# Side-chain substitutions in a minibinder against an AAA+ lid domain

The starting design was a 68-residue minibinder with three helices, modelled against a sequence from a bilaterian AAA ATPase AAA+ lid domain-containing protein. All structures and outcomes described here were predicted computationally, and none was verified in the laboratory.

Target sequence: MSYGFLVDSRKQLLQLNLRDVKLAEDVDCSYVARLLDGYSGADITNVCRDAAMMSMRRRIAGLTPEEIRSLPKEEVDLPVTQQDFIEAINKTGKSVSKQDLVKYEKWMREFGST

Starting binder: MSIDDLYKLYLEWKAEPDDPEKKRRAIRILRRIISHFENNPPAPGMSYLEHMRTLLLAQLFLNIIENA

Structure prediction before any mutation:
């Protein structure tokens, strides 16, 4: 029986979500998996989508719809960088932190007062 | 839904950008497309990259039209 498989499971989920996505050489999926401790499978899927969207958004920044239409598909498909993942995680982490604060405040009102 | 279909929708609005009915129709359709792509895996035959590019463009066009 292995108790370490939760990190491996998150890494496997990351690899599944990213199998069709180009990754920059600086991406360490094990590091990203560790940053996602406490995230649900749906959250991890959303982080991967957000990270990939950030790389594509960088490529098309400042372009008109007409210029974007002229781009080859492979030029929109920039490699997702470690920074793209960090930014996607931080965006989701802010939402989780806000939710955690709401849960904590509710708990304190119900059970923490005398 | 294809990227060409998204451009057709955008260009139909852009031809008459002051028509409030065309603006509302375009916004309604784009919101439906975005919701679909956010909540579903890629269609059969569509790569993950094509799925995300379509979603990104739909979001871009919605932002342009809403702020026009």

Helix 3 of the binder supplied most of the nonpolar contact. Its L49, M52, L55 and L56 covered a patch around target M53 and M56, with L56 also reaching target R57 and I60. Binder Y48 and R53 rested against target V21 and V76, respectively.

A second patch centred on target P65, which was surrounded by binder Y7, Y10, F61 and I64. Nearby, binder D4 formed a salt bridge with target R69, and binder K14 formed one with target E66. From helix 2, the backbone of E38 hydrogen-bonded to target R49.

Each design was built on and compared with the baseline, the best design up to that point. Substitutions always refer to the binder.

## 1. Y7→F

With Y7→F in helix 1, the design was predicted to bind far worse. The tyrosine had lain against target P65 and R69 and hydrogen-bonded to their backbone. Phenylalanine keeps the ring but lacks the hydroxyl, and the variant could not be placed reliably on the target. The hydroxyl may have helped to position helix 1.

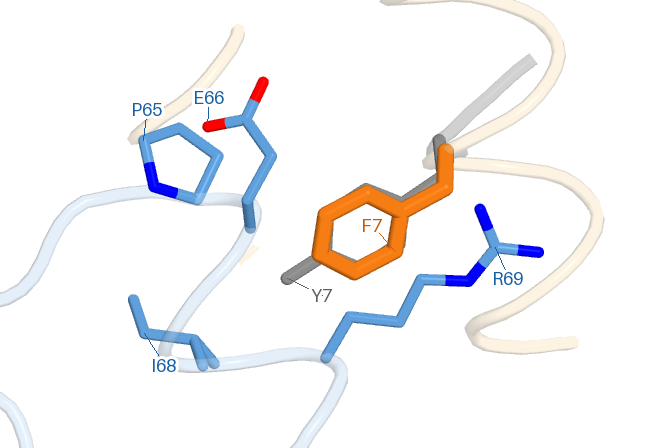
Y7→F beside target P65, E66, I68 and R69, with the old side chain in gray, the new one in orange and target residues in blue. Here and below, any dashes link polar atoms that lie close in one sampled model; only those that persist from model to model count as bonds in the text.

## 2. M52→V

M52→V, in helix 3, improved predicted binding. Methionine had contacted target M53 and M56. Valine kept both and added target A52, while binder L55 gained contact with target R49. A compact nonpolar side chain may have let the helix settle more snugly on this patch. The design became the baseline, carrying V52 forward.

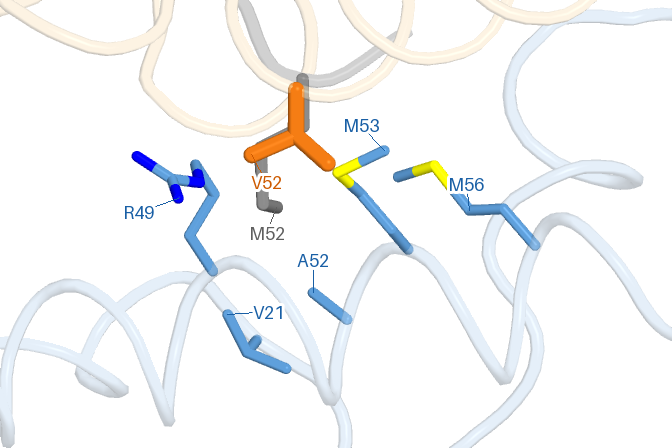
M52→V with target V21, R49, A52, M53 and M56.

## 3. Y7→F

Repeated on the new baseline, Y7→F was predicted to bind far worse. The tyrosine's hydrogen bonds to the backbone of target P65 and R69 were again impossible for phenylalanine, and no dependable binding arrangement emerged. Having V52 in helix 3 did not compensate.

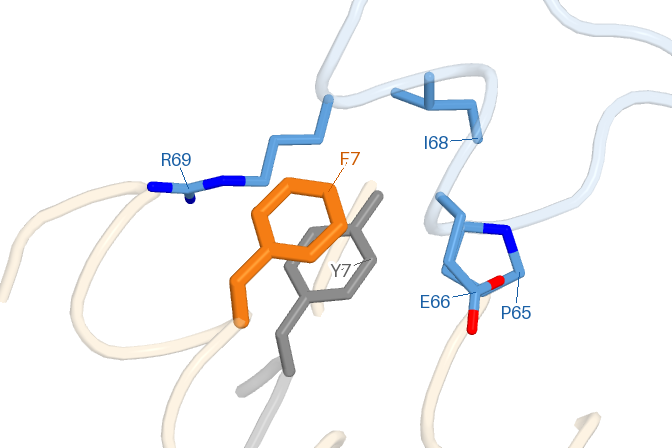
Y7→F near target P65, E66, I68 and R69.

## 4. L49→V

Predicted binding weakened with L49→V in helix 3. Valine touched target M56, as leucine had. Elsewhere, binder Y48 took over contact with target R49 from binder L55, and binder L57 met target I68. The shorter side chain may have filled its space less well, although the contacts alone did not explain the decline.

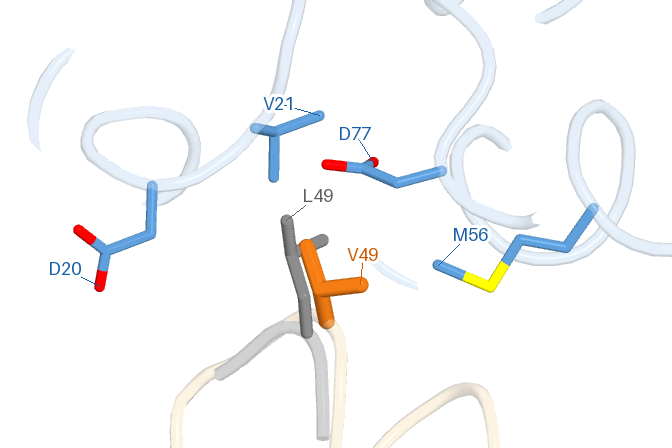
L49→V with target D20, V21, M56 and D77.

## 5. L60→W

The L60→W design was predicted to bind far worse than the baseline. This helix 3 leucine had only grazed target I60 and I68. With tryptophan, the binder's placement became uncertain. Light contact need not mean spare room, and the large, rigid indole ring may have been too bulky here.

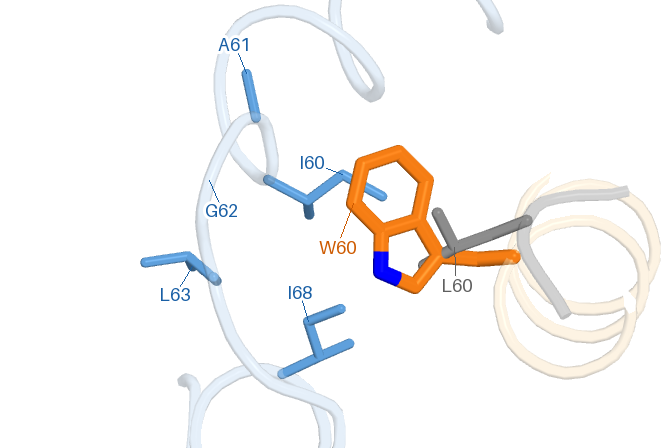
L60→W beside target I60, L63 and I68.

## 6. Y7→W

Y7→W brought a large drop in predicted binding. Tyrosine's contacts with target P65 and R69 gave way to a complex that could not be modelled reliably. Tryptophan is aromatic and can donate a hydrogen bond, but its size and donor position differ, so it probably could not reproduce tyrosine's fit.

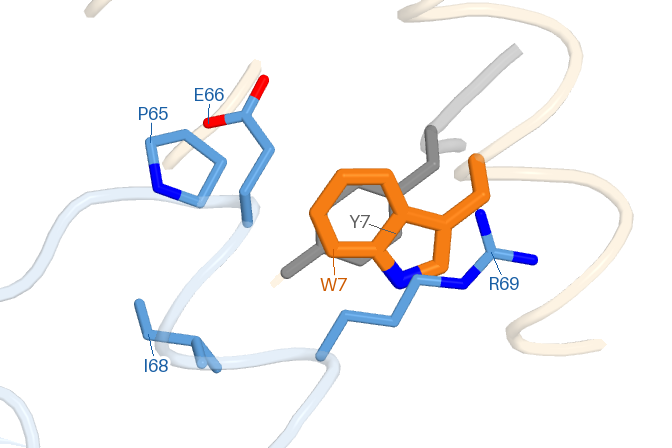
Y7→W near target P65, E66, I68 and R69.

## 7. L55→I

Exchanging isomers in helix 3, L55→I, gave a design predicted to bind worse. Leucine had spanned target R49 and M53, whereas isoleucine retained only M53. Isoleucine branches closer to the backbone, which may have cost it the reach to the arginine.

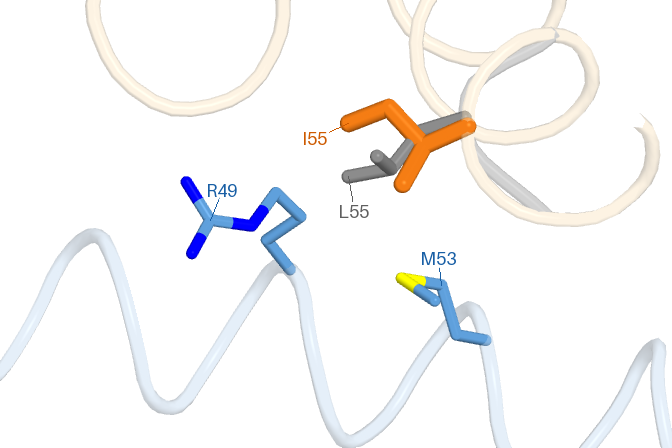
L55→I with target R49 and M53.

## 8. I64→V

I64→V, late in helix 3, was predicted to bind far worse. Isoleucine had pressed against target P65, but valine, one carbon shorter, only brushed it. A new hydrogen bond between binder Y10 and target E66 did not make up the difference. Close nonpolar coverage of the proline ring appeared to matter.

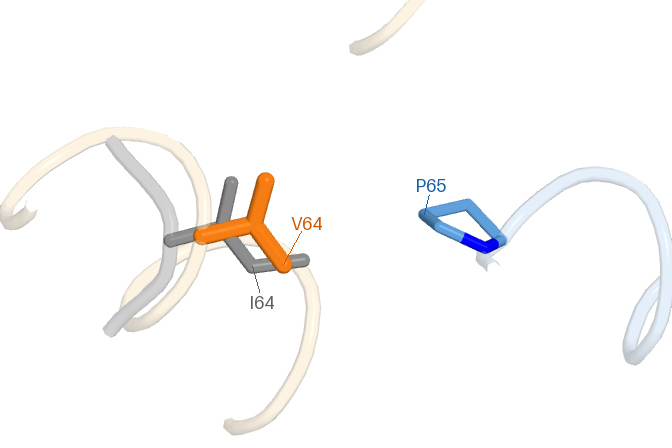
I64→V beside target P65.

## 9. D4→W/Y10→A

The helix 1 pair D4→W/Y10→A lowered predicted binding sharply. Tryptophan removed the negative charge that had paired with target R69, and alanine removed the ring that had rested on target P65. The model found no convincing placement for the binder. Because the substitutions came together, their separate effects were unknown.

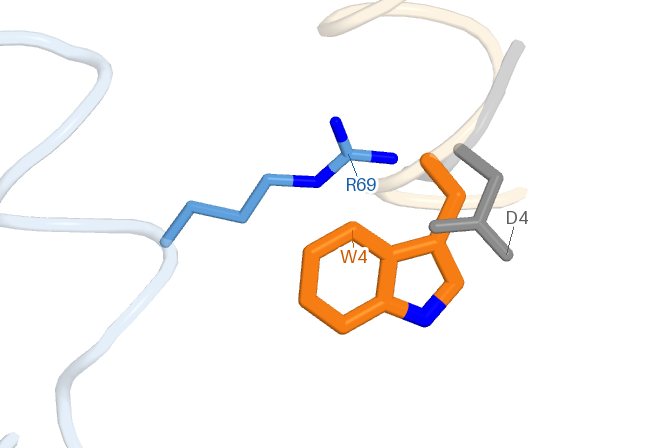
D4→W beside target R69, with the variant laid onto the earlier design's pose.

## 10. Y7→L

For Y7→L, the prediction was far worse binding. The binder adopted a different pose, in which leucine lay against target M56 and R57, away from tyrosine's partners P65 and R69. Leucine has neither ring nor hydroxyl, and the move suggested that nonpolar bulk alone could not hold helix 1 in place.

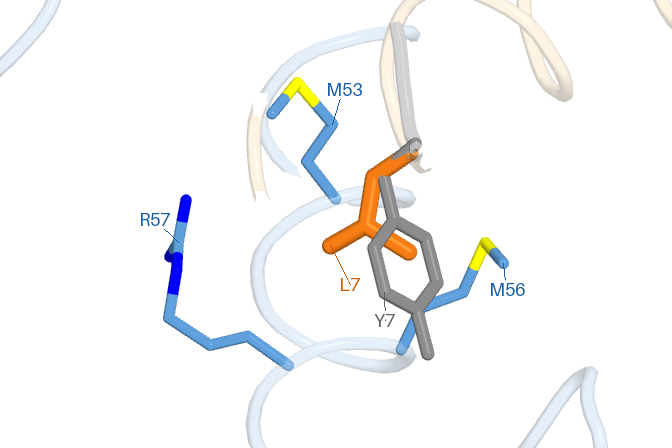
Y7→L with target M53, M56 and R57, with the old binder laid onto the new pose.

## 11. Y48→W/F61→Y

Together, Y48→W/F61→Y in helix 3 were predicted to bind worse. In the baseline, Y48 had touched target V21 and hydrogen-bonded to the backbone of target R49. Tryptophan lost that bond but spread across target V21, C48, R49 and A52. Binder Y61 stayed on target P65, as phenylalanine had.

Elsewhere, binder Y7 lost its hydrogen bonds to the target backbone, and binder V52 lost touch with target A52. The added bulk may have disturbed the wider fit, but neither substitution could be singled out.

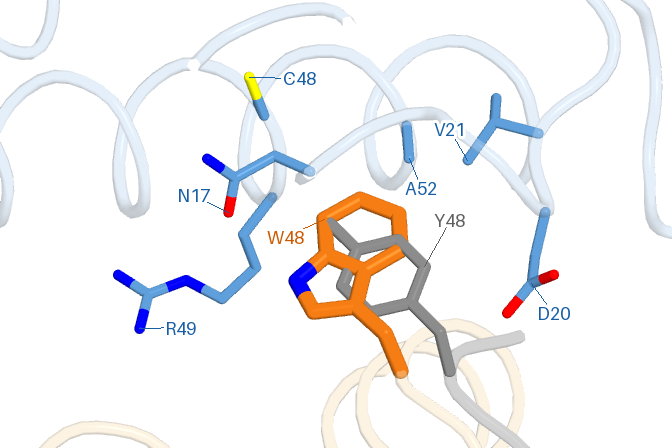
Y48→W with target V21, C48, R49 and A52.

## 12. L56→A

Trimming the middle of helix 3 with L56→A made predicted binding worse. Leucine had contacted target M53, M56, R57 and I60, while alanine reached only the methionines. Binder L55 also lost target R49, although binder Y48 picked it up and binder L57 gained target I68. A lone methyl group probably left this largely nonpolar pocket underfilled.

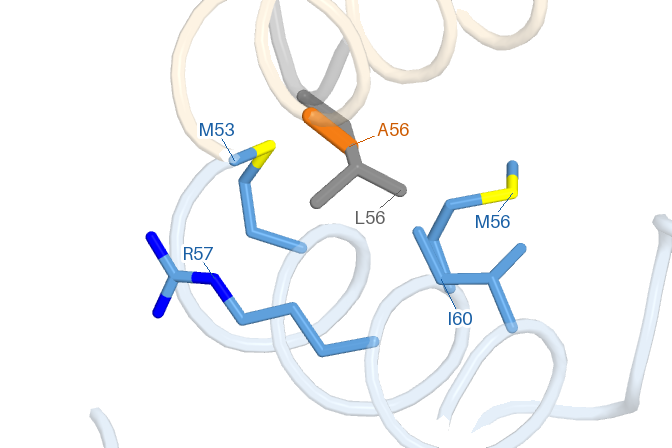
L56→A with target M53, M56, R57 and I60.

## 13. Y7→T

Y7→T was predicted to bind far worse. Where tyrosine had engaged target P65 and R69, threonine left the binder without a well-defined placement. Threonine has a hydroxyl, but it sits close to the helix, probably too far from the target backbone, and there is no ring to cover the proline.

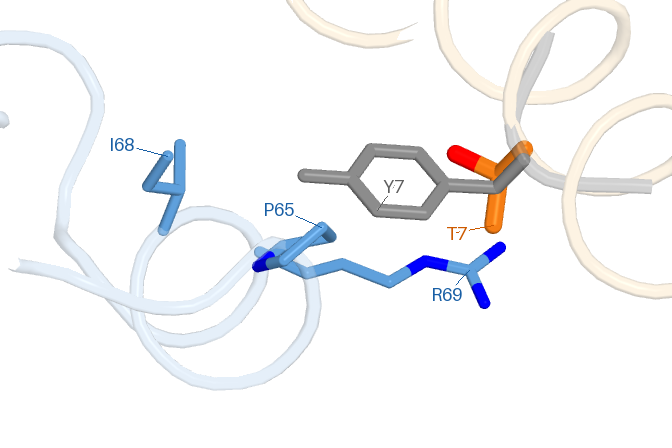
Y7→T near target P65, I68 and R69, with the variant laid onto the earlier design's pose.

## 14. Y10→R

Predicted binding fell steeply with Y10→R in helix 1. Arginine kept tyrosine's contact with target P65 and added a salt bridge to target E66, so the contacts did not account for the result. An exposed salt bridge often contributes little, and a flexible chain may have been a poor replacement for tyrosine's particular shape.

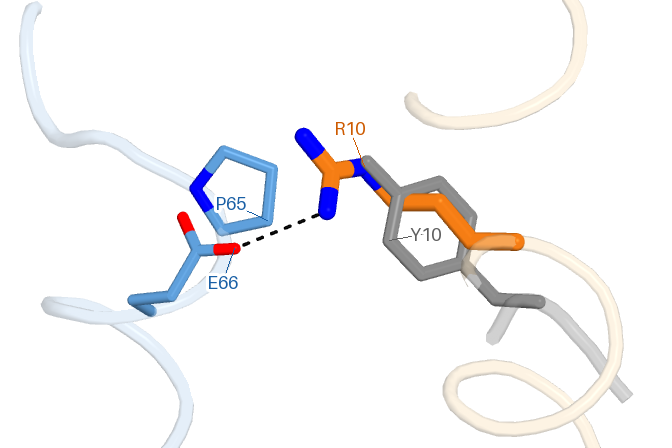
Y10→R beside target P65 and E66.

## 15. Y10→F

The conservative substitution Y10→F was predicted to bind far worse. Tyrosine had rested on target P65, yet the phenylalanine variant could not be positioned with confidence. The baseline showed no hydrogen bond from Y10 to the target, leaving the apparent importance of its hydroxyl unexplained.

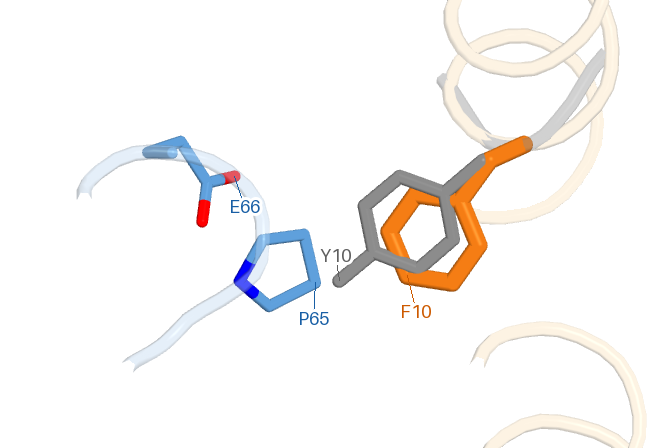
Y10→F near target P65 and E66, with the variant laid onto the earlier design's pose.

## 16. Y10→I

With Y10→I, predicted binding was far worse. Isoleucine replaced the ring that had met target P65, and no trustworthy pose resulted. Alongside the arginine and phenylalanine designs, this suggested that the position needed tyrosine itself, since positive charge, a plain ring and aliphatic bulk had each fallen short.

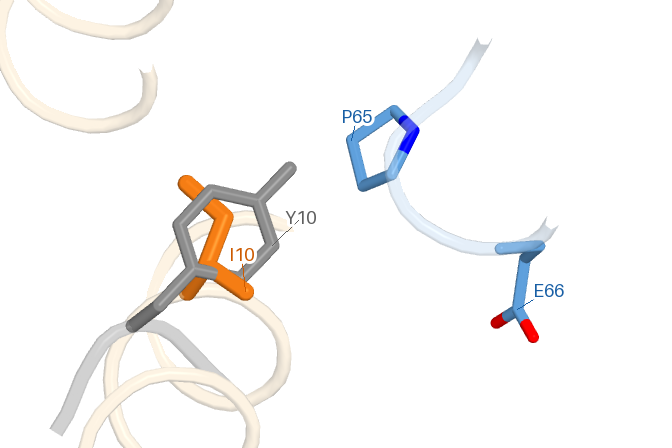
Y10→I beside target P65 and E66.

## 17. L56→H

L56→H caused a large loss of predicted binding. Leucine had sat among target M53, M56, R57 and I60. The binder now took a different pose, with histidine against target P65 and R69 and hydrogen-bonded to the P65 backbone. The original pocket probably suited a polar ring poorly. Like the alanine design, this pointed to a need for a sizeable nonpolar side chain.

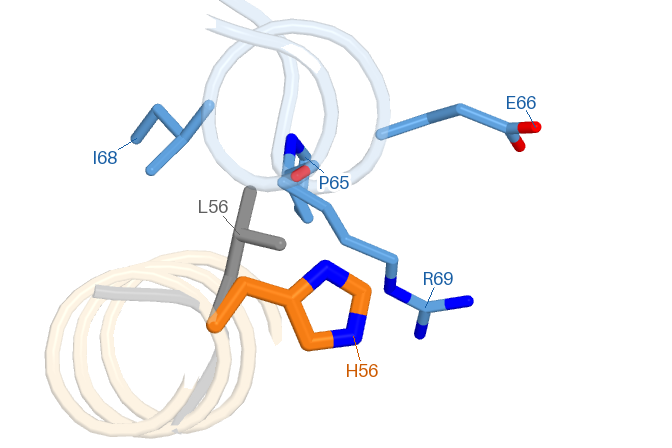
L56→H with target P65, E66, I68 and R69, with the old binder laid onto the new pose.

## 18. L49→M

The L49→M design was predicted to bind better. Leucine had contacted target M56, whereas methionine extended to V21 and D77, both in target loops. Since the shorter valine had fared worse, length and flexibility seemed useful at this position. The design became the baseline, carrying M49 and V52.

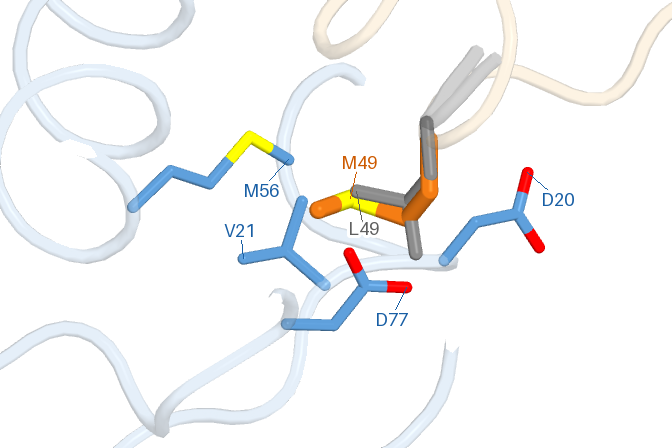
L49→M with target D20, V21, M56 and D77.

## 19. Y48→L/F61→L

Y48→L/F61→L, both in helix 3, was predicted to bind far better. In this baseline, Y48 had contacted only target V21. Leucine kept that contact, added target R49 and A52, and hydrogen-bonded through its own backbone to target D20. Binder L61 remained on target P65.

The pose shifted as well. Binder I3 gained contact with target R69, binder Y7 with target E66, and binder M49 with target A52. Meanwhile, Y7 lost its hydrogen bonds to the target backbone, and the salt bridge between binder K14 and target E66 broke. Smaller side chains may have allowed helix 3 to seat more closely, though neither substitution was tested alone. Both were kept.

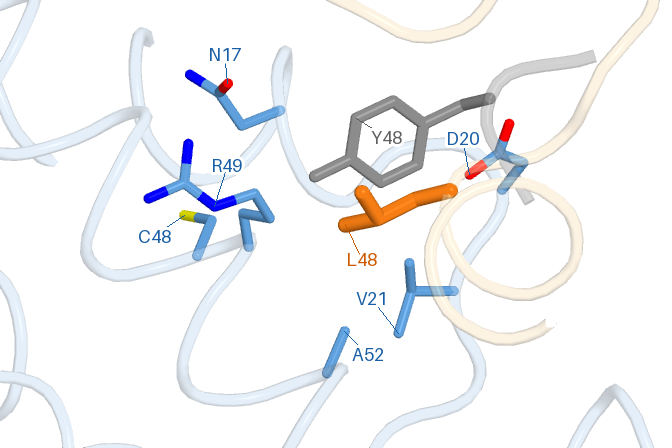
Y48→L with target D20, V21, R49 and A52.

## The final design and what the target favors

The best design overall combined Y48→L/L49→M/M52→V/F61→L. It was predicted to bind far better than the start, and its interface was modelled with confidence.

Final binder: MSIDDLYKLYLEWKAEPDDPEKKRRAIRILRRIISHFENNPPAPGMSLMEHVRTLLLAQLLLNIIENA

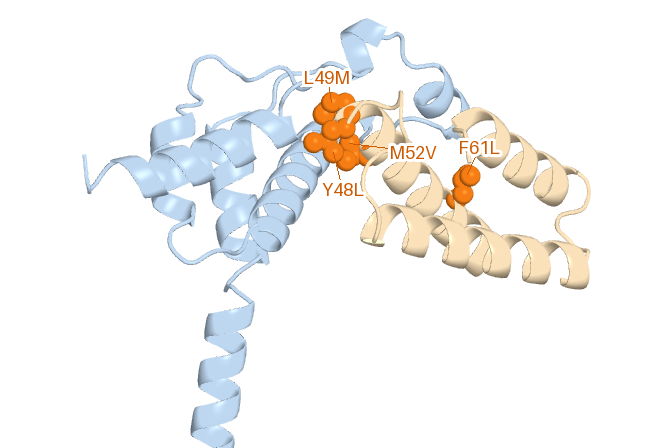
The whole final complex, with the target in pale blue, the binder in pale orange and the side chains that differ from the start as orange spheres.

The predictions favored a closely fitted aliphatic face on binder helix 3. Over target A52, M53 and M56, that meant compact V52, leucine at 55, and a full-sized leucine at 56 that also reached target R57 and I60. Position 49 favored long, flexible methionine, which ended up against target A52, M56 and V76. Leucines at 48 and 61 were favored as a pair, with L48 next to target D20 and V21.

Target P65 was the other centre of the interface, enclosed by binder Y7, Y10, L57, L60, L61 and I64. The predictions favored isoleucine over valine at 64, and tyrosine over every alternative tried at 7 and 10. Y7's hydrogen bonds were absent from the final pose, so they may have been only part of its value. Polar support came from binder D4 pairing with target R69, binder R53 bonding to the backbone of target I68 and R69, and the binder E38 backbone bonding to target R49, although none was tested in isolation.

The changes to avoid, according to these predictions, were replacing either helix 1 tyrosine at 7 or 10, shortening positions 49, 56 or 64, and placing isoleucine at 55, histidine at 56 or tryptophan at 60.